Mutating a nanobody against a bacterial DUF2971 domain-containing protein

The target protein: MKLYKYKSLANLWHVLDLVLNQRLYCAHWSTLNDPLEGRYEIFLGNKPSKLESIMVSRIEQARNGFRIASLSAAATNFLLWSHYADGHKGVAIEVDIPEDHPELTKVTYSPFSSIFSEKAQTQEDMRHLFNGKGEEWAYEEEYRIITDRQYFDLPSKPSRLLLGPMVPDEQAALLRKALFGHIEIVTMELDRMQGILVVVGPTPSLQPSMQALGVVGG

The starting nanobody: QVQLVESGGGVVQPGRSLRLSCAASGSISDFFLMGWYRQAPGKQRELVASIISPIGLINYADSVKGRFTISRDNSKNTMYLQMNSLKPEDTAVYYCYARPWQGGSSRVTSDYQYWGQGTQVTVSS

Co-folded model of the target and the binder:
């Protein structure tokens, strides 16, 4: 499936690493942008049972071992570009990951009370620890890589780099030179009628000649 | 070094059930990821089901959703695949798969992945 990693060009090295090394950086869960994510409040009595203490220890151990990379299924959502692409001055990198990849999960969106509830009655009940988010975030259409690794190797090479509509021309030109022959680079524009971003159609006089210069992925 | 041994394969009629077992020589709590893959004759090996431990994140292939259930029993060091409503297209060799947590070793090798020898499942029409 096609998924998008949003990035600021303030961290150009991270953009180049993703494209050229074909991998996603996976951060500790505490770096997620929702302050409620990865948090789990367990109400224990004044004298918690042995089972309750074992459950809390297992949750803490799981949290310490996991790393996450956040992706979106949405390429055109205005808020994603505003929040995660440096106010439309950044990029989105299109990657292809099998929908059934063992480390890929779709974020589940639910009311706030569901996120704070203790649900660890079995091992399977801990699944909401890293794949649950409040309904206010549903516009993100988020998928997560959940792994024990600092880097997730992409199963296939990234297909496109989407330039935000507010990327300065000088930076866009530099990216096109630096990534020449490694990835297709396309420009986004704001469609004010729909309040979304759209891919700019090929420049009739330039894009065919740019493609005819033998620019290929890979 | 970990060894994985599958059992519970066999020949069954369509619509029947089987339960596969995967016994590990080490503690299954040391695995980050466990799963079942299958390979039909002339086809590539494909994911059937996986579980990320200890949080219990489960993924299923679309072809088995609602019919198959993956589970674990830490006390028996065993992973299970419950296969209900079996179809002729489920005929394959089923492989147990495990990937341990990265911790404790300063070496990174291809040995991070363990495979069983496989168990045959045949659904005869």
């Amino acid at each position: 499936m096609k998924l998008y990693k949003y990035k600021s060009l303030a961290n150009l090295w991270h953009v180049l690493d993703l494209v050229l090394n074909q991998r996603l950086y996976c951060a500790h869960w505490s770096t997620l942008n929702d302050p409620l994510e990865g948090r789990y409040e367990i109400f224990l009595g004044n004298k918690p049972s042995k089972l309750e203490s074992i459950m809390v220890s297992r949750i803490e151990q799981a949290r310490n071992g996991f790393r996450i990379a956040s992706l979106s299924a949405a390429a055109t959502n205005f808020l994603l570009w505003s929040h995660y692409a440096d106010g439309h001055k950044g990029v989105a990198i299109e990657v292809d990951i099998p929908e059934d990849h063992p480390e890929l999960t779709k974020v589940t969106y639910s009311p706030f009370s569901s996120i704070f509830s203790e649900k660890a009655q079995t091992q399977e009940d801990m699944r909401h620890l890293f794949n649950g988010k409040g309904e206010e975030w549903a516009y993100e259409e988020e998928y997560r890589i959940i792994t024990d690794r600092q880097y997730f190797d992409l199963p296939s090479k990234p297909s496109r780099l989407l330039l935000g509509p507010m990327v300065p021309d000088e930076q866009a030109a530099l990216l096109r030179k630096a990534l020449f022959g490694h990835i297709e680079i396309v420009t986004m524009e704001l469609d004010r009628m729909q309040g979304i971003l759209v891919v700019v159609g090929p420049t009739p006089s330039l894009q065919p000649s740019m493609q005819a210069l033998g620019v290929v992925g890979g | 070094q970990v060894q994985l041994v599958e059992s519970g394969g066999g020949v069954v009629q369509p619509g029947r059930s089987l339960r596969l077992s995967c016994a590990a020589s080490g503690s299954i709590s040391d695995f980050f990821l466990m799963g079942w893959y299958r390979q039909a004759p002339g086809k590539q090996r494909e994911l059937v089901a996986s579980i990320i431990s200890p949080i219990g994140l489960i993924n299923y292939a679309d072809s088995v959703k609602g019919r198959f259930t993956i589970s674990r029993d830490n006390s028996k060091n065993t992973m299970y695949l419950q296969m209900n409503s079996l179809k002729p297209e489920d005929t394959a060799v089923y492989y147990c798969y495990a990937r341990p947590w990265q911790g404790g070793s300063s070496r990174v090798t291809s040995d991070y992945q363990y495979w069983g020898q496989g168990t045959q499942v045949t659904v005869s029409s």

The site combines the target's loop residue Phe66, helical Met126, Arg127 and Phe130, and two largely polar stretches, Glu99 to Thr105 and Ile146 to Gln150. Both chains are numbered sequentially, without antibody conventions. All structures and binding effects here are computed, not measured. Each round mutates the nanobody and compares it with the incumbent, the best design so far.

Problem 1. What do Ile55→Leu and Ile58→Leu, in CDR2, do to the strength of the complex?

Solution. They are predicted to weaken it. Ile55 lies against the target's Phe66, Met126 and Phe130, while Ile58 has no regular partner. The variant has no dependable pose. Leucine is also hydrophobic, so shape may matter, but either mutation could be responsible.

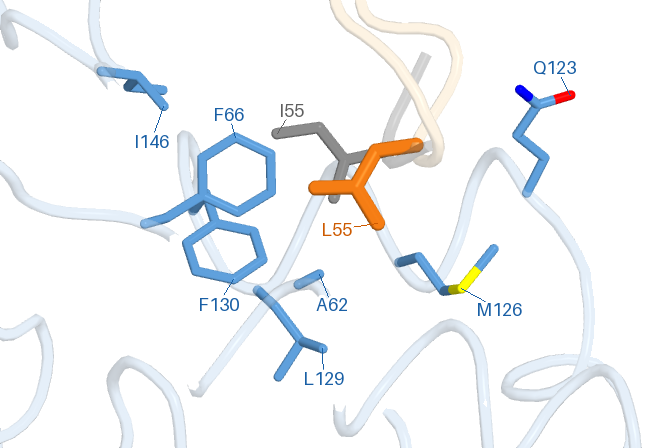
Ile55→Leu near Phe66, Met126 and Phe130, with the old side chain gray, the new orange and target residues blue. Throughout, dashed lines are the polar contacts of just the one model drawn; only those that persist from model to model count as bonds in the text.

Problem 2. Do Phe32→Met in CDR1 and Asn59→Arg in CDR2 disrupt association with the target?

Solution. Yes, severely, by prediction. Phe32 rests on the target's Phe66, Glu103, Thr147 and Asp148, and Asn59 hydrogen-bonds to its backbone at His101, Pro102 and Leu104. No reliable pose remains. Methionine lacks the flat ring, and arginine may be too long for those bonds.

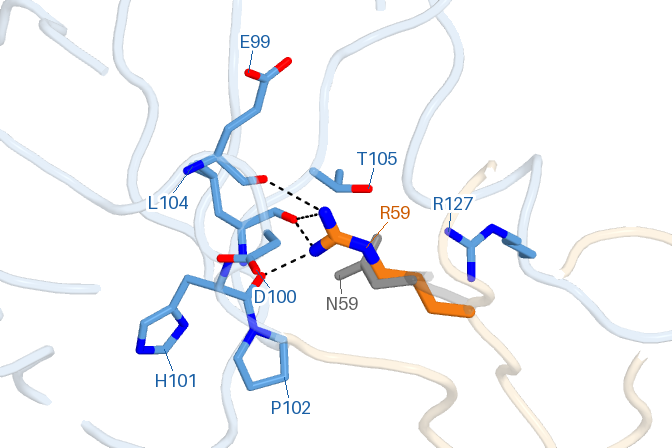
Asn59→Arg beside the target's His101, Pro102 and Leu104.

Problem 3. Is binding worse or better with Gly56→Asn, Leu57→Glu and Asn59→Phe in CDR2?

Solution. Much worse, the model suggests, and the pose becomes uncertain. Gly56 only grazes the target, whereas Leu57 meets its Arg127 and Ile146. Glutamate brings charge there, and phenylalanine cannot reproduce Asn59's hydrogen bonds. The blame cannot be divided.

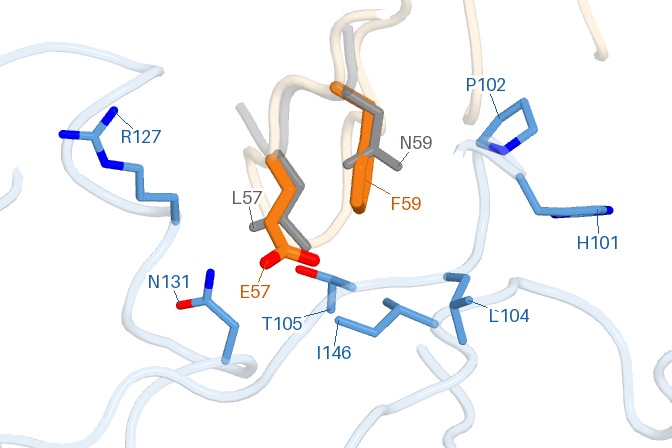
Leu57→Glu and Asn59→Phe, overlaid on the earlier pose, near the target's Pro102, Arg127 and Ile146.

Problem 4. What do Pro54→Ala and Ile58→Thr in CDR2, with Trp101→Phe in CDR3, do to the complex?

Solution. They weaken it in the prediction. Pro54 sits on the target's Ala62 and Phe66, but alanine merely brushes Phe66. Phe101 keeps tryptophan's contacts with the target's Phe66 and Asp148 but loses Gly65, and Thr58 hardly reaches Arg127. Smaller side chains plausibly cover too little, despite new contacts elsewhere.

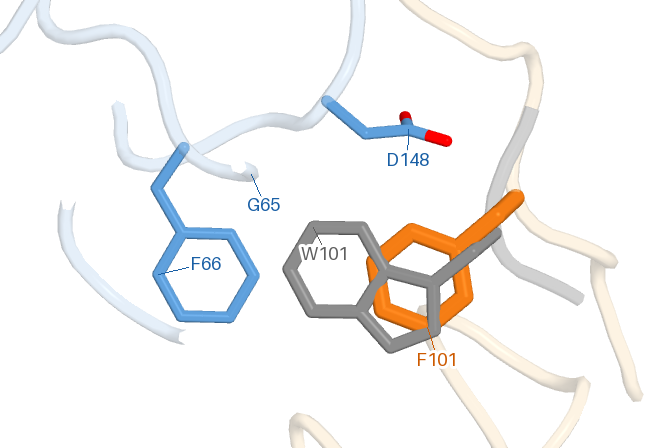
Trp101→Phe beside the target's Gly65, Phe66 and Asp148.

Problem 5. Do Ile55→Lys and, in CDR3, Arg99→Leu disrupt association?

Solution. Yes, a large loss is predicted, with no settled pose. Lysine brings charge to Ile55's hydrophobic patch, and leucine cannot form Arg99's salt bridges with the target's Glu103 and Asp148. Either could be costly.

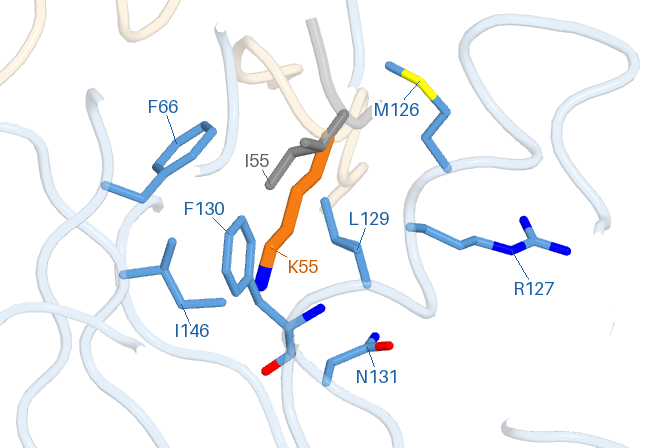
Ile55→Lys, overlaid on the earlier pose, near the target's Phe66, Met126 and Phe130.

Problem 6. Does binding get worse or better with Leu57→Glu alone?

Solution. Far worse, according to the model, which cannot place the variant reliably. The target's Arg127 might seem a partner for glutamate, but leucine packs against it and Ile146. A carboxylate probably pays too much for shedding water here.

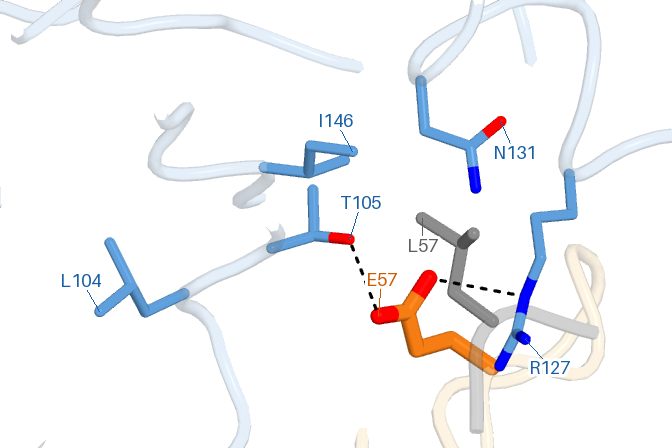
Leu57→Glu near the target's Arg127 and Ile146.

Problem 7. What do Ser53→Trp, Pro54→Thr and Leu57→Asp in CDR2 do to the strength of the complex?

Solution. They greatly weaken it, as computed, leaving no trustworthy pose. Tryptophan adds bulk where Ser53 skims the target's Phe66, and threonine replaces the ring resting on Ala62 and Phe66. Aspartate repeats the negative charge of round 6, making it a suspect.

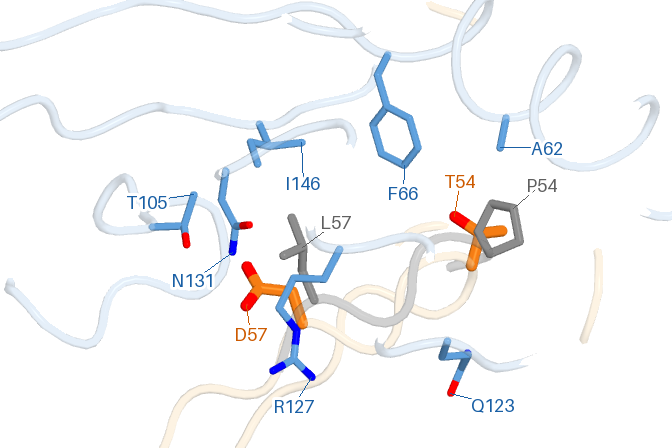
Leu57→Asp and Pro54→Thr near the target's Ala62, Phe66, Arg127 and Ile146.

Problem 8. Do Ser53→Asn and Ile55→Asn disrupt association?

Solution. Yes, sharply, in the model, and the pose is unresolved. Ser53 has little contact to lose, so the likelier cause is a polar amide replacing Ile55 against the target's Phe66, Met126 and Phe130.

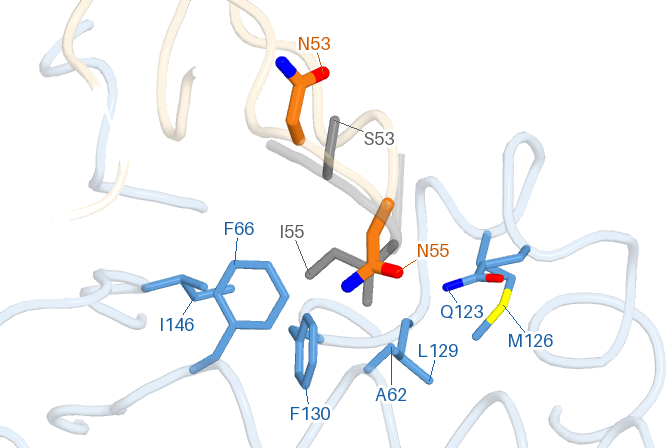
Ile55→Asn and Ser53→Asn near the target's Phe66, Met126 and Phe130.

Problem 9. Can you tell whether binding gets worse or better with Gln102→Leu in CDR3?

Solution. Better, by prediction, and this becomes the incumbent. Leucine loses glutamine's hydrogen bond to the target's Arg149 but still packs against it and keeps the backbone bond to Asp148. The nanobody's Gly103 and Gly104 gain backbone bonds to Asp148 and Gln150, and its Val108 reaches Arg149. Leucine may suit arginine's hydrocarbon stem and help seat the loop.

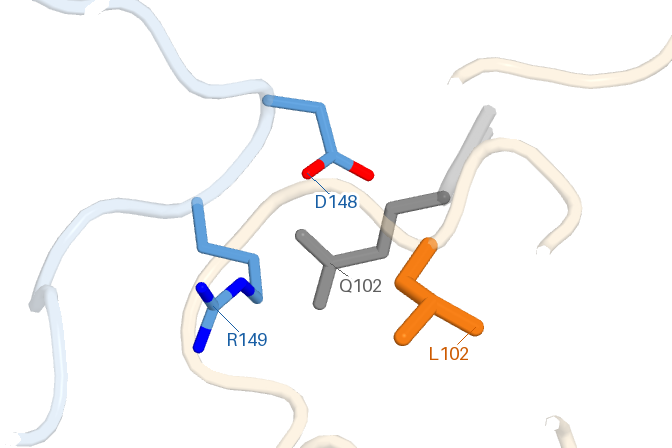
Gln102→Leu beside the target's Asp148 and Arg149.

Problem 10. What do Ile52→Asn in CDR2 and Gly104→Gln in CDR3 do to the complex?

Solution. They are expected to weaken it. Ile52 packs against the target's Phe66 and Glu103, whereas asparagine only skirts Phe66 and Ile146. Gln104 keeps the Gln150 bond and adds one to the target's Arg67, but the nanobody's Ser50 and Gly103 lose contacts. The losses apparently outweigh the gain.

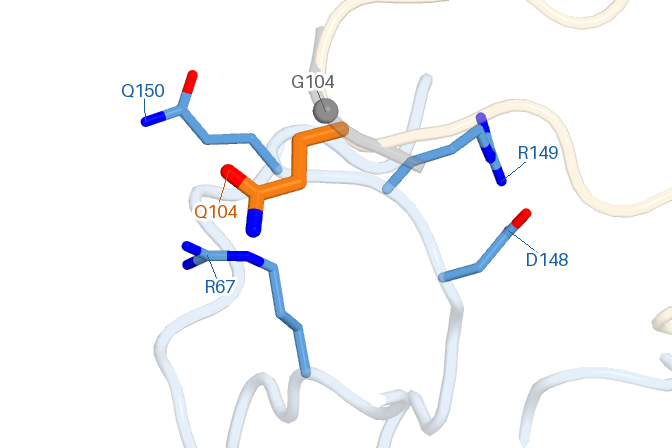
Gly104→Gln near the target's Arg67 and Gln150.

Problem 11. Does Leu102→Pro disrupt association?

Solution. Yes, heavily, by prediction, and no convincing pose emerges. Both glutamine and leucine here bond to the target's Asp148 through their backbone. Proline has no backbone NH to donate, which likely explains the loss.

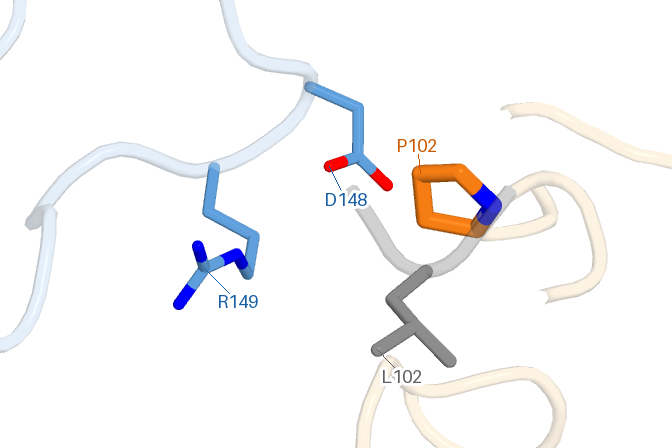
Leu102→Pro, overlaid on the earlier pose, beside the target's Asp148 and Arg149.

Problem 12. Is binding worse or better with Ser53→Met, Ile55→Met and, in CDR3, Pro100→Tyr?

Solution. Much worse, as modelled, with the pose in doubt. Flexible methionine replaces Ile55 against the target's Phe66 and Phe130. Ser53 and Pro100 only graze Phe66 and Asp148, respectively, and larger residues may crowd them. No single cause is isolated.

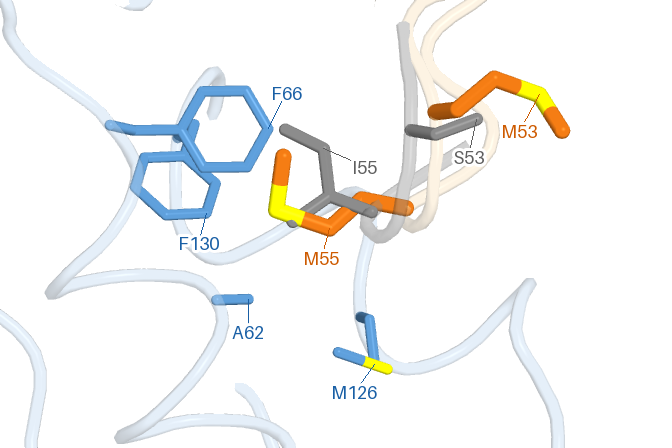
Ile55→Met and Ser53→Met near the target's Phe66 and Phe130.

Problem 13. What do Leu33→Tyr in CDR1 and Gly103→Thr in CDR3 do to the complex?

Solution. They weaken it greatly in the prediction, which offers no firm pose. Leu33 rests on the target's Pro102, where tyrosine may not fit. Threonine could restrict the backbone with which Gly103 bonds to the target's Asp148.

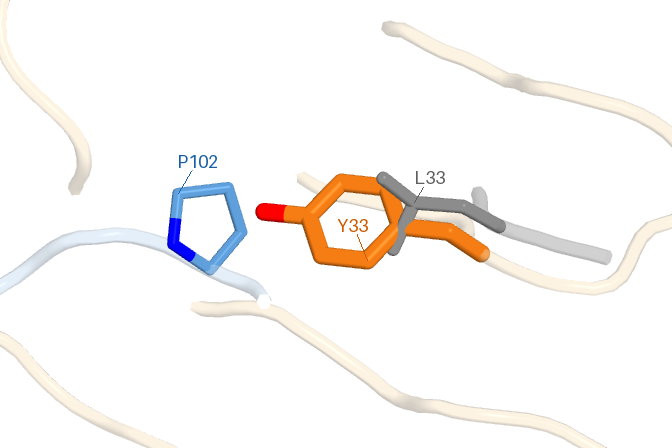
Leu33→Tyr beside the target's Pro102.

Problem 14. Do Leu57→Ile and Gly104→Pro disrupt association?

Solution. No, predicted association improves, and both pass into the incumbent. Leu57 touches the target's Thr105 and Arg127, while isoleucine touches Phe66, Arg127 and Ile146. Pro104 keeps the backbone bond with the target's Gln150 and may stiffen CDR3. Either could help, although the nanobody's Asn59 and Gly103 each lose a hydrogen bond.

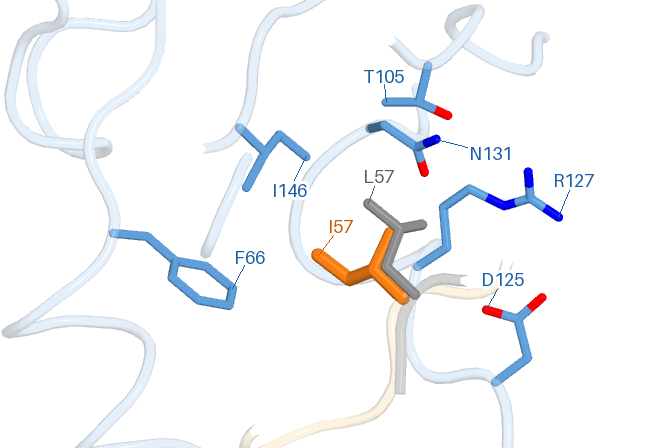
Leu57→Ile near the target's Phe66, Arg127 and Ile146.

Problem 15. Does binding get worse or better with Pro54→Leu, Ile57→Asn and, in CDR3, Tyr112→Asn?

Solution. Better, the model predicts, and all three are kept. Leu54 retains proline's contacts with the target's Gln61, Ala62 and Phe66, loses Arg58, and gains a backbone bond to Gln123, plausibly through its freed NH. Asn57 trades packing for a hydrogen bond to the target's Asn131, and Asn59 regains its bond to His101. Neither residue at 112 makes steady contact. The credit cannot be apportioned.

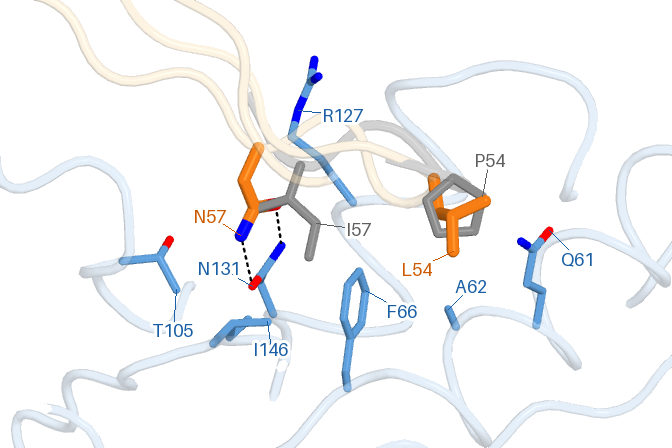
Pro54→Leu and Ile57→Asn near the target's Ala62, Phe66 and Asn131.

The best design carries Pro54→Leu, Leu57→Asn, Gln102→Leu, Gly104→Pro and Tyr112→Asn. Its predicted binding is far better than the start's, with moderate confidence in the interface.

Its sequence: QVQLVESGGGVVQPGRSLRLSCAASGSISDFFLMGWYRQAPGKQRELVASIISLIGNINYADSVKGRFTISRDNSKNTMYLQMNSLKPEDTAVYYCYARPWLGPSSRVTSDNQYWGQGTQVTVSS

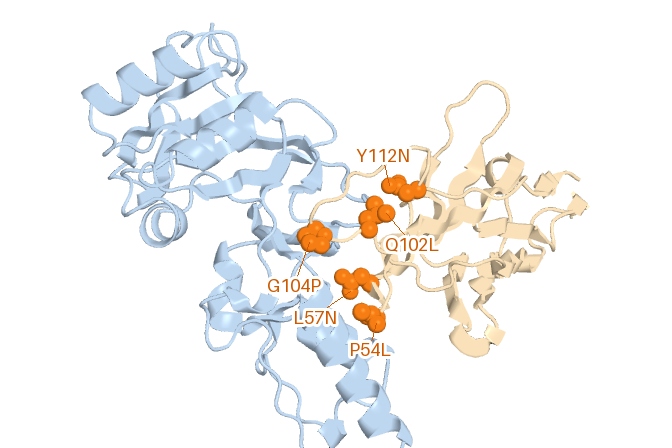
The final complex, with the target pale blue, the nanobody pale orange and mutated side chains as orange spheres.

The predictions favor surrounding the target's Phe66 with hydrophobic nanobody residues: Phe32, Ile52, Leu54, Ile55 and Trp101. Along the polar stretches, they favor Asn59 for the target's backbone, Arg99 for its Glu103 and Asp148, and Leu33 against its Pro102. In CDR3, Leu102 and Pro104 supply backbone bonds to the target's Asp148 and Gln150. Position 57 accepts a hydrophobic side chain or a neutral amide.

The clearest things to avoid are negative charge at 57 and proline at 102. Every variant replacing Ser53, Ile55 or Asn59 also fares worse in the model, though always alongside other mutations.